A phenylalanine ring sits among the lysines and arginines of a helical patch on the target, a NurA domain-containing protein from Thermoproteota. The structures and binding outcomes described here are all computed, and none is measured.

Target sequence: MLTRPPRIKVLEALGSIADGRIREVEPNVAVVTSSTGERQYLVYVDPEKGVAYSDDNGTKYRGYVGYPIIALLMLKGYLPFDKRIADALAGIPWKRLNEKFKRYAIVEKIVKREAAKKGVKPSEIDSYVRIVMNRLSELRLRYVEPPRSLRS

Starting minibinder, 70 residues: QPLFPIVDDLGMSKAERKAWSRAREPAVDAYLEAVAEEAKRNGEEADGSSEESFSDESDPEEAEREARRQ

Modelled complex:
Amino acid sequence: MLTRPPRIKVLEALGSIADGRIREVEPNVAVVTSSTGERQYLVYVDPEKGVAYSDDNGTKYRGYVGYPIIALLMLKGYLPFDKRIADALAGIPWKRLNEKFKRYAIVEKIVKREAAKKGVKPSEIDSYVRIVMNRLSELRLRYVEPPRSLRS
Amino acid sequence: QPLFPIVDDLGMSKAERKAWSRAREPAVDAYLEAVAEEAKRNGEEADGSSEESFSDESDPEEAEREARRQ
């Protein structure tokens, strides 16, 4: 069973959509380009079967629902998506921030300041993230690889 | 109005995306230093109660080793 992600991964998912980094290749499958462009993730979701897959580090090595899964679930309508918040998060250098500051709480404060410059209040982000995290917990997703035909 | 230029991954090879990423590093470095200075002025630092960030996008072998140290 995939576990609850850190809150920031909801924002990373919004950012990935706003950046245009999600390419849906089949109804339940996408290729997600990383924030630096250096990696691409294969992502598979099937909430009706209670399964998901992504080869990002968080999903693969920490076993939580990584941001590429969250992003595809938003695009498919299983999680709420807020375009105004997403647009305020466009172009954020997530990899560099996470590696530089080492603490999610610090990264979240920085990202909230950037969003506030674009008219999105921190409280709006908190309310939205709470709703997404609650909906995500209801999906109860297991980590499984997609069928081999979807990986060719 | 993205904070930084966004990768255009259509038609780019992996090598081209790496080159694109390296080309923007000086601007990102300058931004990170400015934000770190702002955090210092605001008294923002890790207090041990905050969850340590985990990079979803770093080298997979390094990420695997990092996950085991937990």
């Amino acid at each position: 069973m995939l576990t609850r992600p850190p809150r920031i991964k909801v924002l990373e998912a919004l950012g990935s959509i706003a950046d245009g980094r999600i390419r849906e290749v089949e109804p339940n499958v996408a290729v997600v380009t990383s924030s630096t462009g250096e990696r691409q993730y294969l992502v598979y979701v099937d909430p009706e079967k209670g399964v998901a897959y992504s080869d990002d580090n968080g999903t693969k090595y920490r076993g939580y629902v990584g941001y590429p899964i969250i992003a595809l679930l938003m695009l498919k309508g299983y999680l709420p998506f807020d375009k105004r918040i997403a647009d305020a998060l466009a172009g954020i250098p997530w990899k560099r921030l996470n590696e530089k500051f080492k603490r999610y709480a610090i990264v979240e404060k920085i990202v909230k300041r950037e969003a506030a410059k674009k008219g999105v209040k921190p409280s709006e982000i908190d309310s939205y993230v709470r709703i997404v995290m609650n909906r995500l917990s209801e999906l109860r997703l297991r980590y499984v690889e997609p069928p081999r035909s979807l990986r060719s | 109005q993205p904070l930084f230029p966004i990768v255009d991954d259509l038609g780019m090879s992996k090598a081209e995306r790496k080159a694109w990423s390296r080309a923007r590093e000086p601007a990102v470095d300058a931004y990170l230093e400015a934000v770190a200075e702002e955090a210092k002025r605001n008294g923002e630092e890790a207090d041990g109660s905050s969850e340590e960030s985990f990079s979803d996008e770093s080298d997979p072998e390094e990420a695997e080793r990092e996950a085991r140290r937990q």

The binder's first helix lies against that ring, target Phe101, while its opening loop runs past target Ala90 toward the strands. Each round alters the reference, the best design so far. Substituted residues are always the binder's, and the residues they touch are the target's.

Round 1 changes Ala36 to Gly and Gln70 to Met. Ala36 rests on Phe101, and Gln70 grazes Arg62. The model finds binding about as likely as before, and the reference stays. Gly36 nearly loses the ring while Met70 settles against Arg62, so a small loss and gain may cancel.

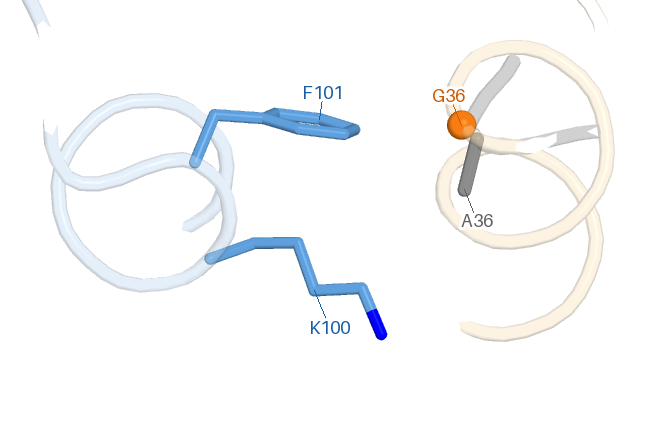
Ala36 to Gly near target Lys100 and Phe101, with the old side chain gray, the new one orange and target residues blue. The close-ups each come from a single predicted structure, whose polar contacts are dashed; only those that persist from model to model count as bonds in the text.

Round 2 makes Val28 to Ser, Ser50 to Gln and Ala67 to Leu. Val28 touches Pro93 and Arg96, Ser50 meets Arg103 and hydrogen-bonds to Ala105's backbone, and Ala67 touches Tyr61. By the model, this variant is far less likely to bind. It has no reliable placement, leaving the cause open, though serine would offer Pro93 less nonpolar surface than valine.

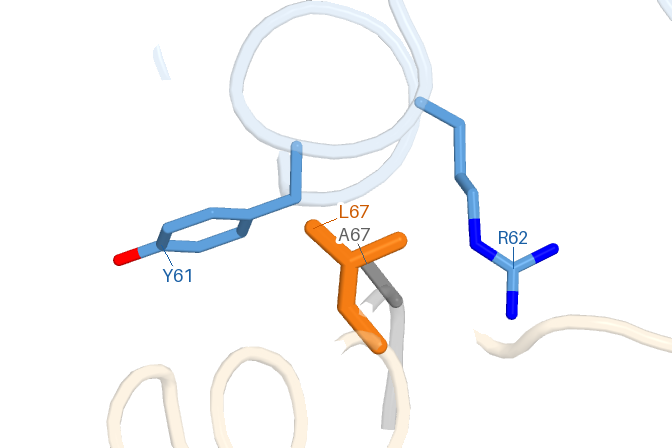
Ala67 to Leu beside target Tyr61 and Arg62.

Round 3 brings Asp9 to Pro, Ser53 to Trp and Glu66 to Leu. Asp9 forms a salt bridge with Arg23 and a hydrogen bond with Thr33, Ser53 bonds to the backbone of Asn98 and Lys102, and Glu66 brushes Arg62. Predicted binding tightens, and this becomes the reference. Pro9 lies against Arg21 and Thr33, Trp53 covers Asn98, Glu99, Lys102 and Tyr104, and Leu66 makes no lasting contact. The binder's Leu10 now reaches Arg21, Ile22 and Arg23, so added nonpolar contact may outweigh the lost salt bridge.

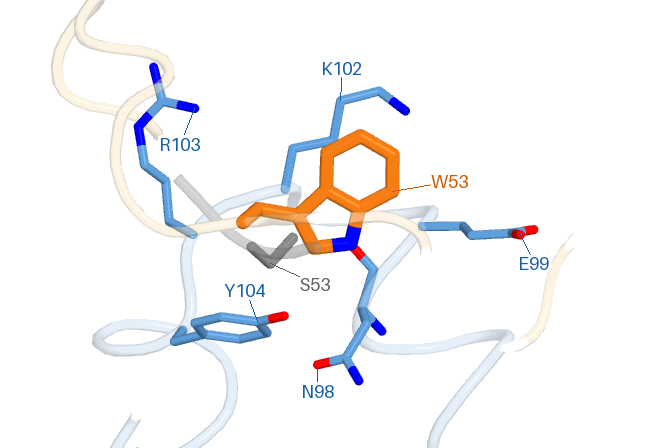
Ser53 to Trp among target Asn98, Glu99, Lys102, Arg103 and Tyr104.

Round 4 combines Arg24 to Lys, Ala36 to Arg, Glu38 to Pro and Glu57 to Lys. Arg24 has no stable partner, Ala36 touches Phe101, Glu38 pairs with Arg113, and Glu57 hydrogen-bonds to Ser35 and Tyr67 beside Lys95. Binding becomes much less likely in the model, which cannot place the variant with confidence. Proline may disrupt the helix, and the added positive charges may suit these basic surroundings poorly.

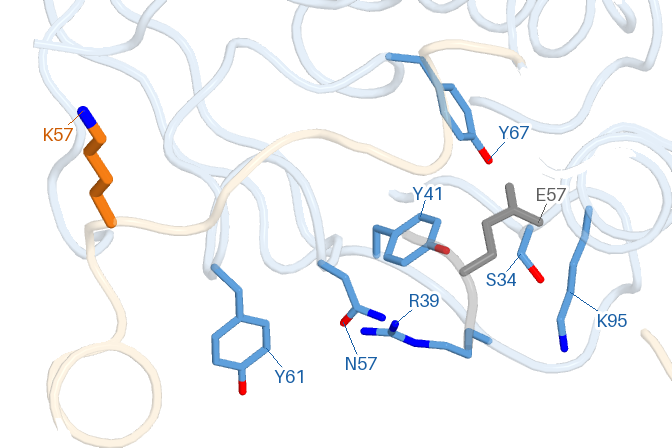
Glu57 to Lys, laid onto the earlier pose, near target Ser34, Tyr67 and Lys95.

Round 5 tries Leu3 to Asn, Trp20 to Ser, Trp53 to His and Glu57 to Trp. Leu3 touches Glu114 and bonds backbone to backbone with Ala90, Trp20 leans on Thr36, and Trp53 and Glu57 sit as before. The variant is predicted to bind far more weakly. No dependable pose emerges, perhaps because three large nonpolar side chains go at once.

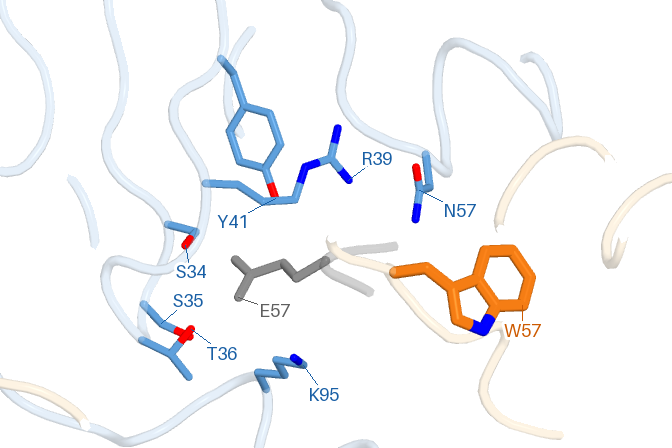
Glu57 to Trp, superposed on the earlier pose, near target Ser34, Ser35 and Lys95.

Round 6 makes Arg17 to Lys, Ala46 to Val, Glu57 to Asp and Leu66 to Tyr. Arg17 touches Gln40 and hydrogen-bonds to Gly37's backbone, Ala46 skims Ile106, Glu57 holds Ser35 and Tyr67, and Leu66 is free. The modelled chance of binding drops sharply. Asp57 keeps those hydrogen bonds, and Val46 and Tyr66 make only glancing contacts. Lys17 loses the Gly37 bond and the binder's Leu10 slips off Arg21 and Ile22, suggesting that arginine helps anchor this region.

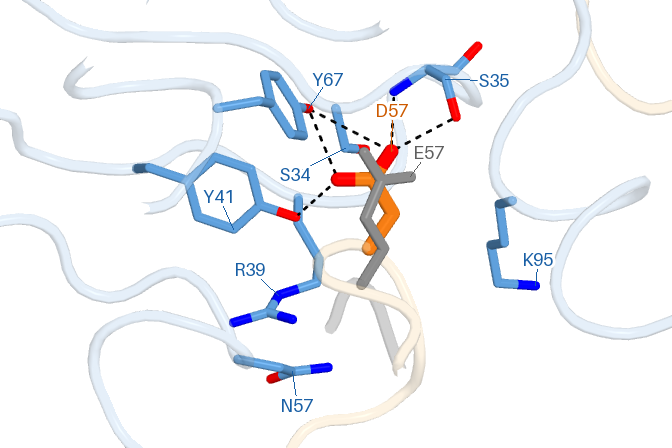
Glu57 to Asp near target Ser34, Ser35, Tyr41 and Tyr67.

Round 7 pairs Leu3 to Ser with Glu25 to Arg. Leu3 meets Ala90 and Glu114, and Glu25 forms a salt bridge with Arg96. Much weaker binding is predicted. Ser3 disengages, and neighboring binder residues lose Lys118, Ala90 and Gly91, while Arg25 puts a positive charge beside Arg96. Either the loosened loop or the repulsion could be responsible.

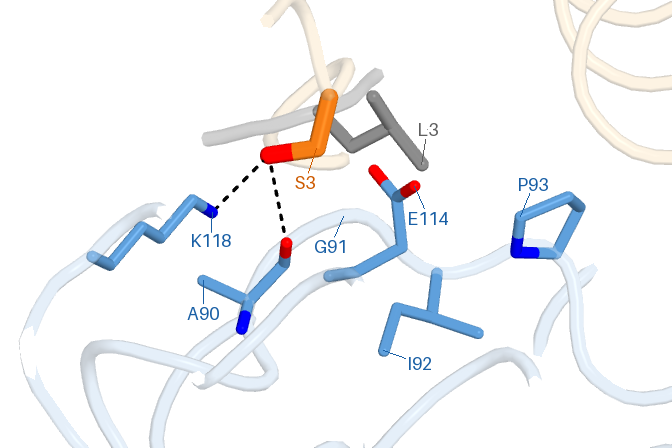
Leu3 to Ser near target Ala90, Gly91, Ile92 and Glu114.

Round 8 changes Leu3 to Trp, Ser49 to Trp and Asp56 to Tyr. Leu3 again sits by Ala90 and Glu114, Ser49 has no regular contact, and Asp56 pairs with Lys9 and bonds to Asn57. The model rates binding far less likely. The pose moves: Trp3 goes to Tyr44 and Pro146, Trp49 just reaches Arg103, and Tyr56 detaches. The opening loop again loses its backbone bonds, so tryptophan may be too bulky for leucine's place.

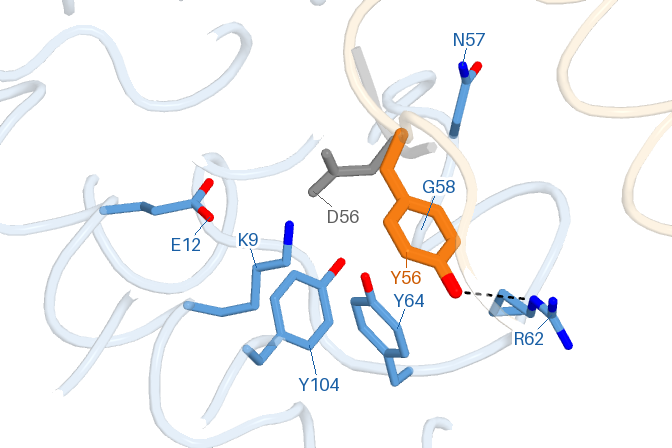
Asp56 to Tyr near target Lys9, Glu12 and Asn57.

Round 9 introduces Leu32 to Phe, Asp56 to Glu, Glu57 to Ala and Glu64 to Arg. Leu32 lies on Arg96 and Leu97, Asp56 pairs with Lys9, Glu57 bonds to Ser35 and Tyr67, and Glu64 touches Tyr61. Predicted binding weakens greatly. Phe32 reaches Pro93, Leu97, Phe101 and Ile110, and Arg64 keeps Tyr61. Glu56 loses the salt bridge, Ala57 bonds only through its backbone, and binder Pro9 and Leu10 leave Arg21, losses that may outweigh the new ring contacts.

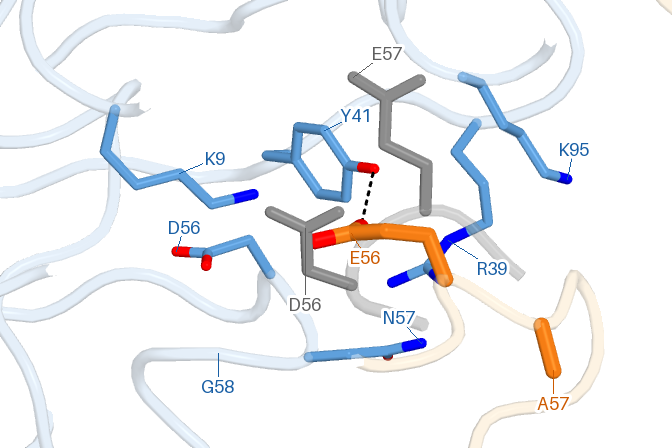
Asp56 to Glu and Glu57 to Ala near target Lys9, Arg39, Tyr41, Asn57 and Lys95.

Round 10 tests Glu38 to Lys, Asp56 to Glu, Ala63 to Val and Glu64 to Phe. Glu38 pairs with Arg113 and Asp56 with Lys9, while Ala63 and Glu64 both touch Tyr61. This design is less likely to bind, by the model. Glu56 keeps the salt bridge this time and Val63 retains alanine's contacts, but Phe64 leaves Tyr61. Lys38 turns attraction to Arg113 into repulsion, a plausible cost.

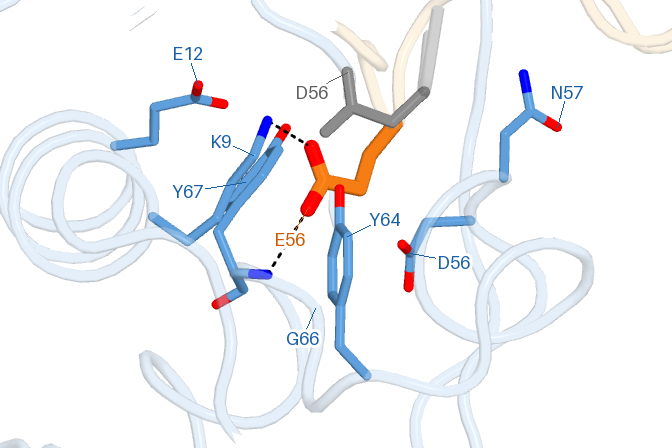
Asp56 to Glu near target Lys9, Glu12, Asp56 and Tyr67.

Round 11 makes Leu10 to Phe, Glu45 to Ile, Gly48 to Glu and Glu57 to Leu. Leu10 covers Arg21, Ile22, Arg23 and Val31, Glu45 grazes Ile106, Gly48 is free, and Glu57 bonds to Ser35 and Tyr67 near the like-charged Glu12. The variant is predicted to bind more tightly and takes over as the reference. In a shifted pose, Phe10 keeps leucine's partners, Ile45 and Glu48 hold nothing steadily, and Leu57 moves to Asn98 and Glu99. A broader ring on the strands or relief of the Glu12 repulsion may help, and Glu57's hydrogen bonds appear dispensable.

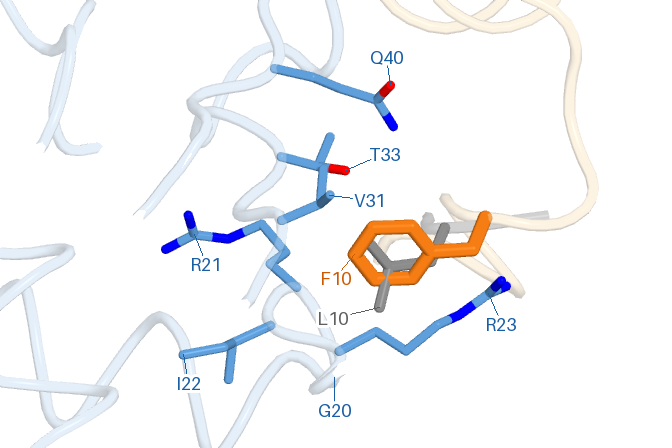
Leu10 to Phe against target Arg21, Ile22, Arg23 and Val31.

Round 12 takes Phe10 to Gln, Arg17 to Gln and Asp29 to Glu. Phe10 lies on the strands, Arg17 holds Gly37 and Gln40, and Asp29 pairs with Arg96. The computed likelihood of binding falls steeply. Glu29 reaches both Arg96 and Lys100, but Gln10 lets go and Gln17 bonds only to Gln40. An extra salt bridge seemingly cannot replace the hold on the strands.

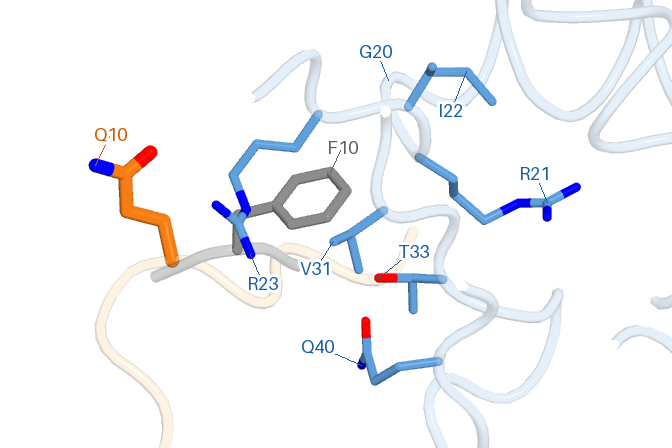
Phe10 to Gln near target Arg21, Ile22, Arg23 and Val31.

Round 13 changes Arg17 to Asp and Leu32 to Lys. Arg17 bonds to Gly37, and Leu32 nestles among Arg96, Leu97 and Lys100. The model makes this pair much less likely to bind and finds no trustworthy pose. Aspartate cannot donate arginine's hydrogen bond, and lysine would sit between two positive residues, so either could be at fault.

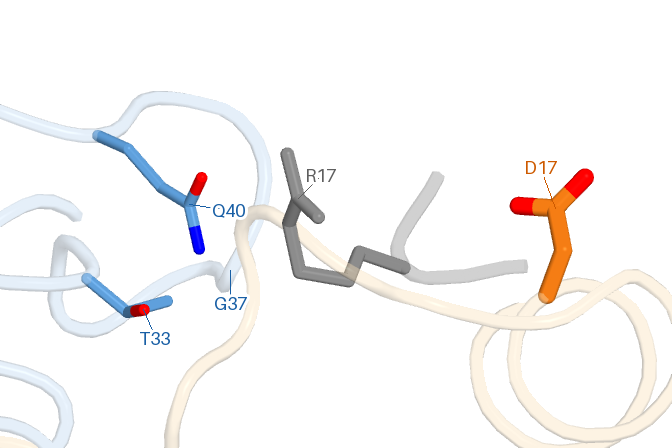
Arg17 to Asp, laid onto the earlier pose, near target Thr33, Gly37 and Gln40.

Round 14 combines Phe10 to Asp, Leu32 to Phe, Leu66 to Asn and Arg69 to Tyr. Phe10 covers the strands and Leu32 the helix around Leu97, while the other two have no steady partners. Far weaker binding is expected. The pose shifts and Phe32 again spreads over Pro93, Phe101 and Ile110, with Asn66 and Tyr69 still free. Asp10 detaches despite the nearby arginines, suggesting that this patch rewards nonpolar surface over opposite charge.

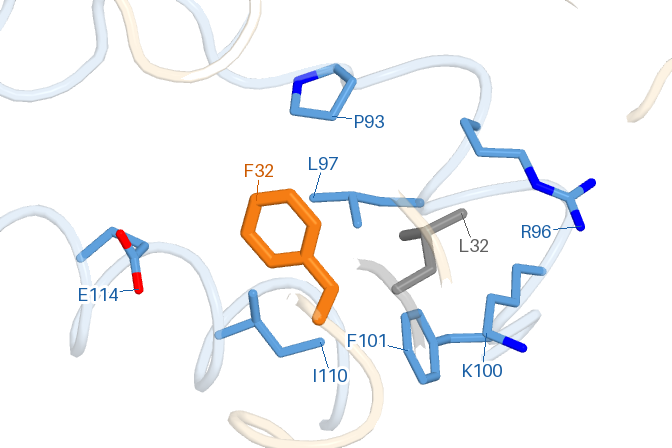
Leu32 to Phe among target Pro93, Leu97, Phe101, Ile110 and Glu114.

Round 15 tries Phe10 to Pro, Trp53 to Tyr and Arg69 to Lys. Phe10 spans Arg21 to Arg23 and Val31, Trp53 touches Lys102 and Arg103, and Arg69 is free. Binding is far less likely, by the model. The pose is too uncertain to read, but proline probably cannot cover what the ring does.

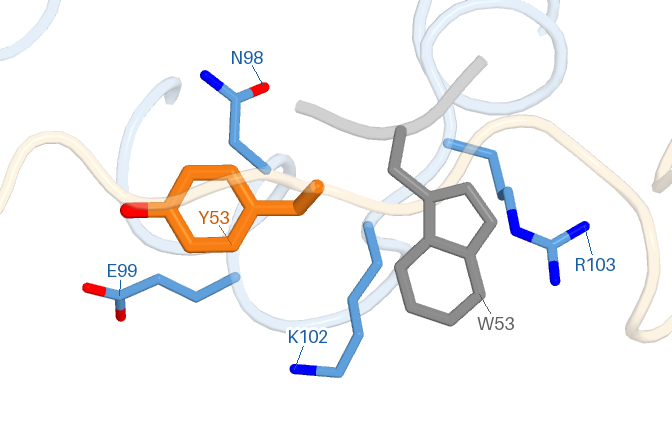
Trp53 to Tyr, superposed on the earlier pose, near target Lys102 and Arg103.

Round 16 pairs Phe10 to Trp with Ser55 to Lys. Phe10 has the same strand contacts, and Ser55 touches Arg62 and bonds to it through its backbone. The prediction is for tighter binding, making this the reference. The pose shifts and Lys55 has no lasting contact. Trp10 keeps all four partners, adds Val32 and hydrogen-bonds to Gly20's backbone. Its larger ring with a donor nitrogen is the likelier source of the gain, though it is not tested alone.

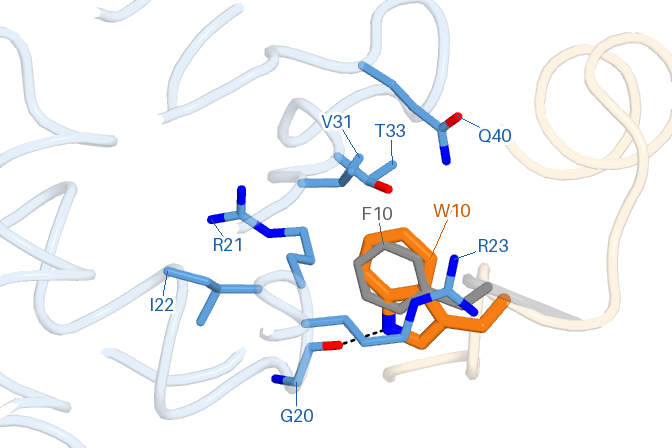
Phe10 to Trp against target Gly20, Arg21, Ile22, Arg23 and Val31.

The round 16 design is the best overall, carrying the substitutions from rounds 3, 11 and 16. It has a confidently modelled interface and is predicted to be far more likely to bind than the start.

Final sequence: QPLFPIVDPWGMSKAERKAWSRAREPAVDAYLEAVAEEAKRNGEIADESSEEWFKDLSDPEEAERLARRQ

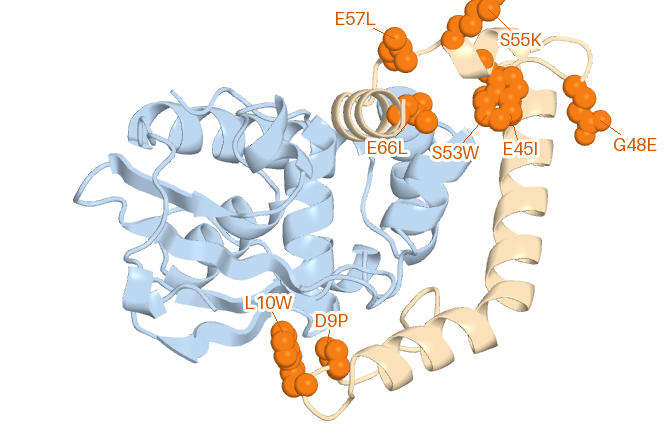
The final complex, target pale blue and binder pale orange, with side chains that differ from the start as orange spheres.

The predictions favor a large nonpolar residue at binder position 10, tryptophan in the best design, over target Arg21, Ile22, Arg23 and Val31. They favor leucine at 3, with the opening loop's backbone bonded to target Ala90 and Gly91, and arginine at 17 to reach target Gly37. Along the binder's first helix, nonpolar Val28, Leu32, Val35 and Ala36 cover the patch from target Pro93 to Phe101 and Ile110. Acidic binder residues at 29, 33, 38 and 44 pair with target Arg96, Lys100 and Arg113. Nothing beyond binder position 45 makes steady contact in the final model.

Since substitutions always come in groups, the cautions are inferences. The predictions argue against glutamine, aspartate or proline at 10, replacing Leu3 or Arg17, and positive charges facing the target's arginines. Phenylalanine at 32 adds contacts but appears only in designs predicted to bind much more weakly.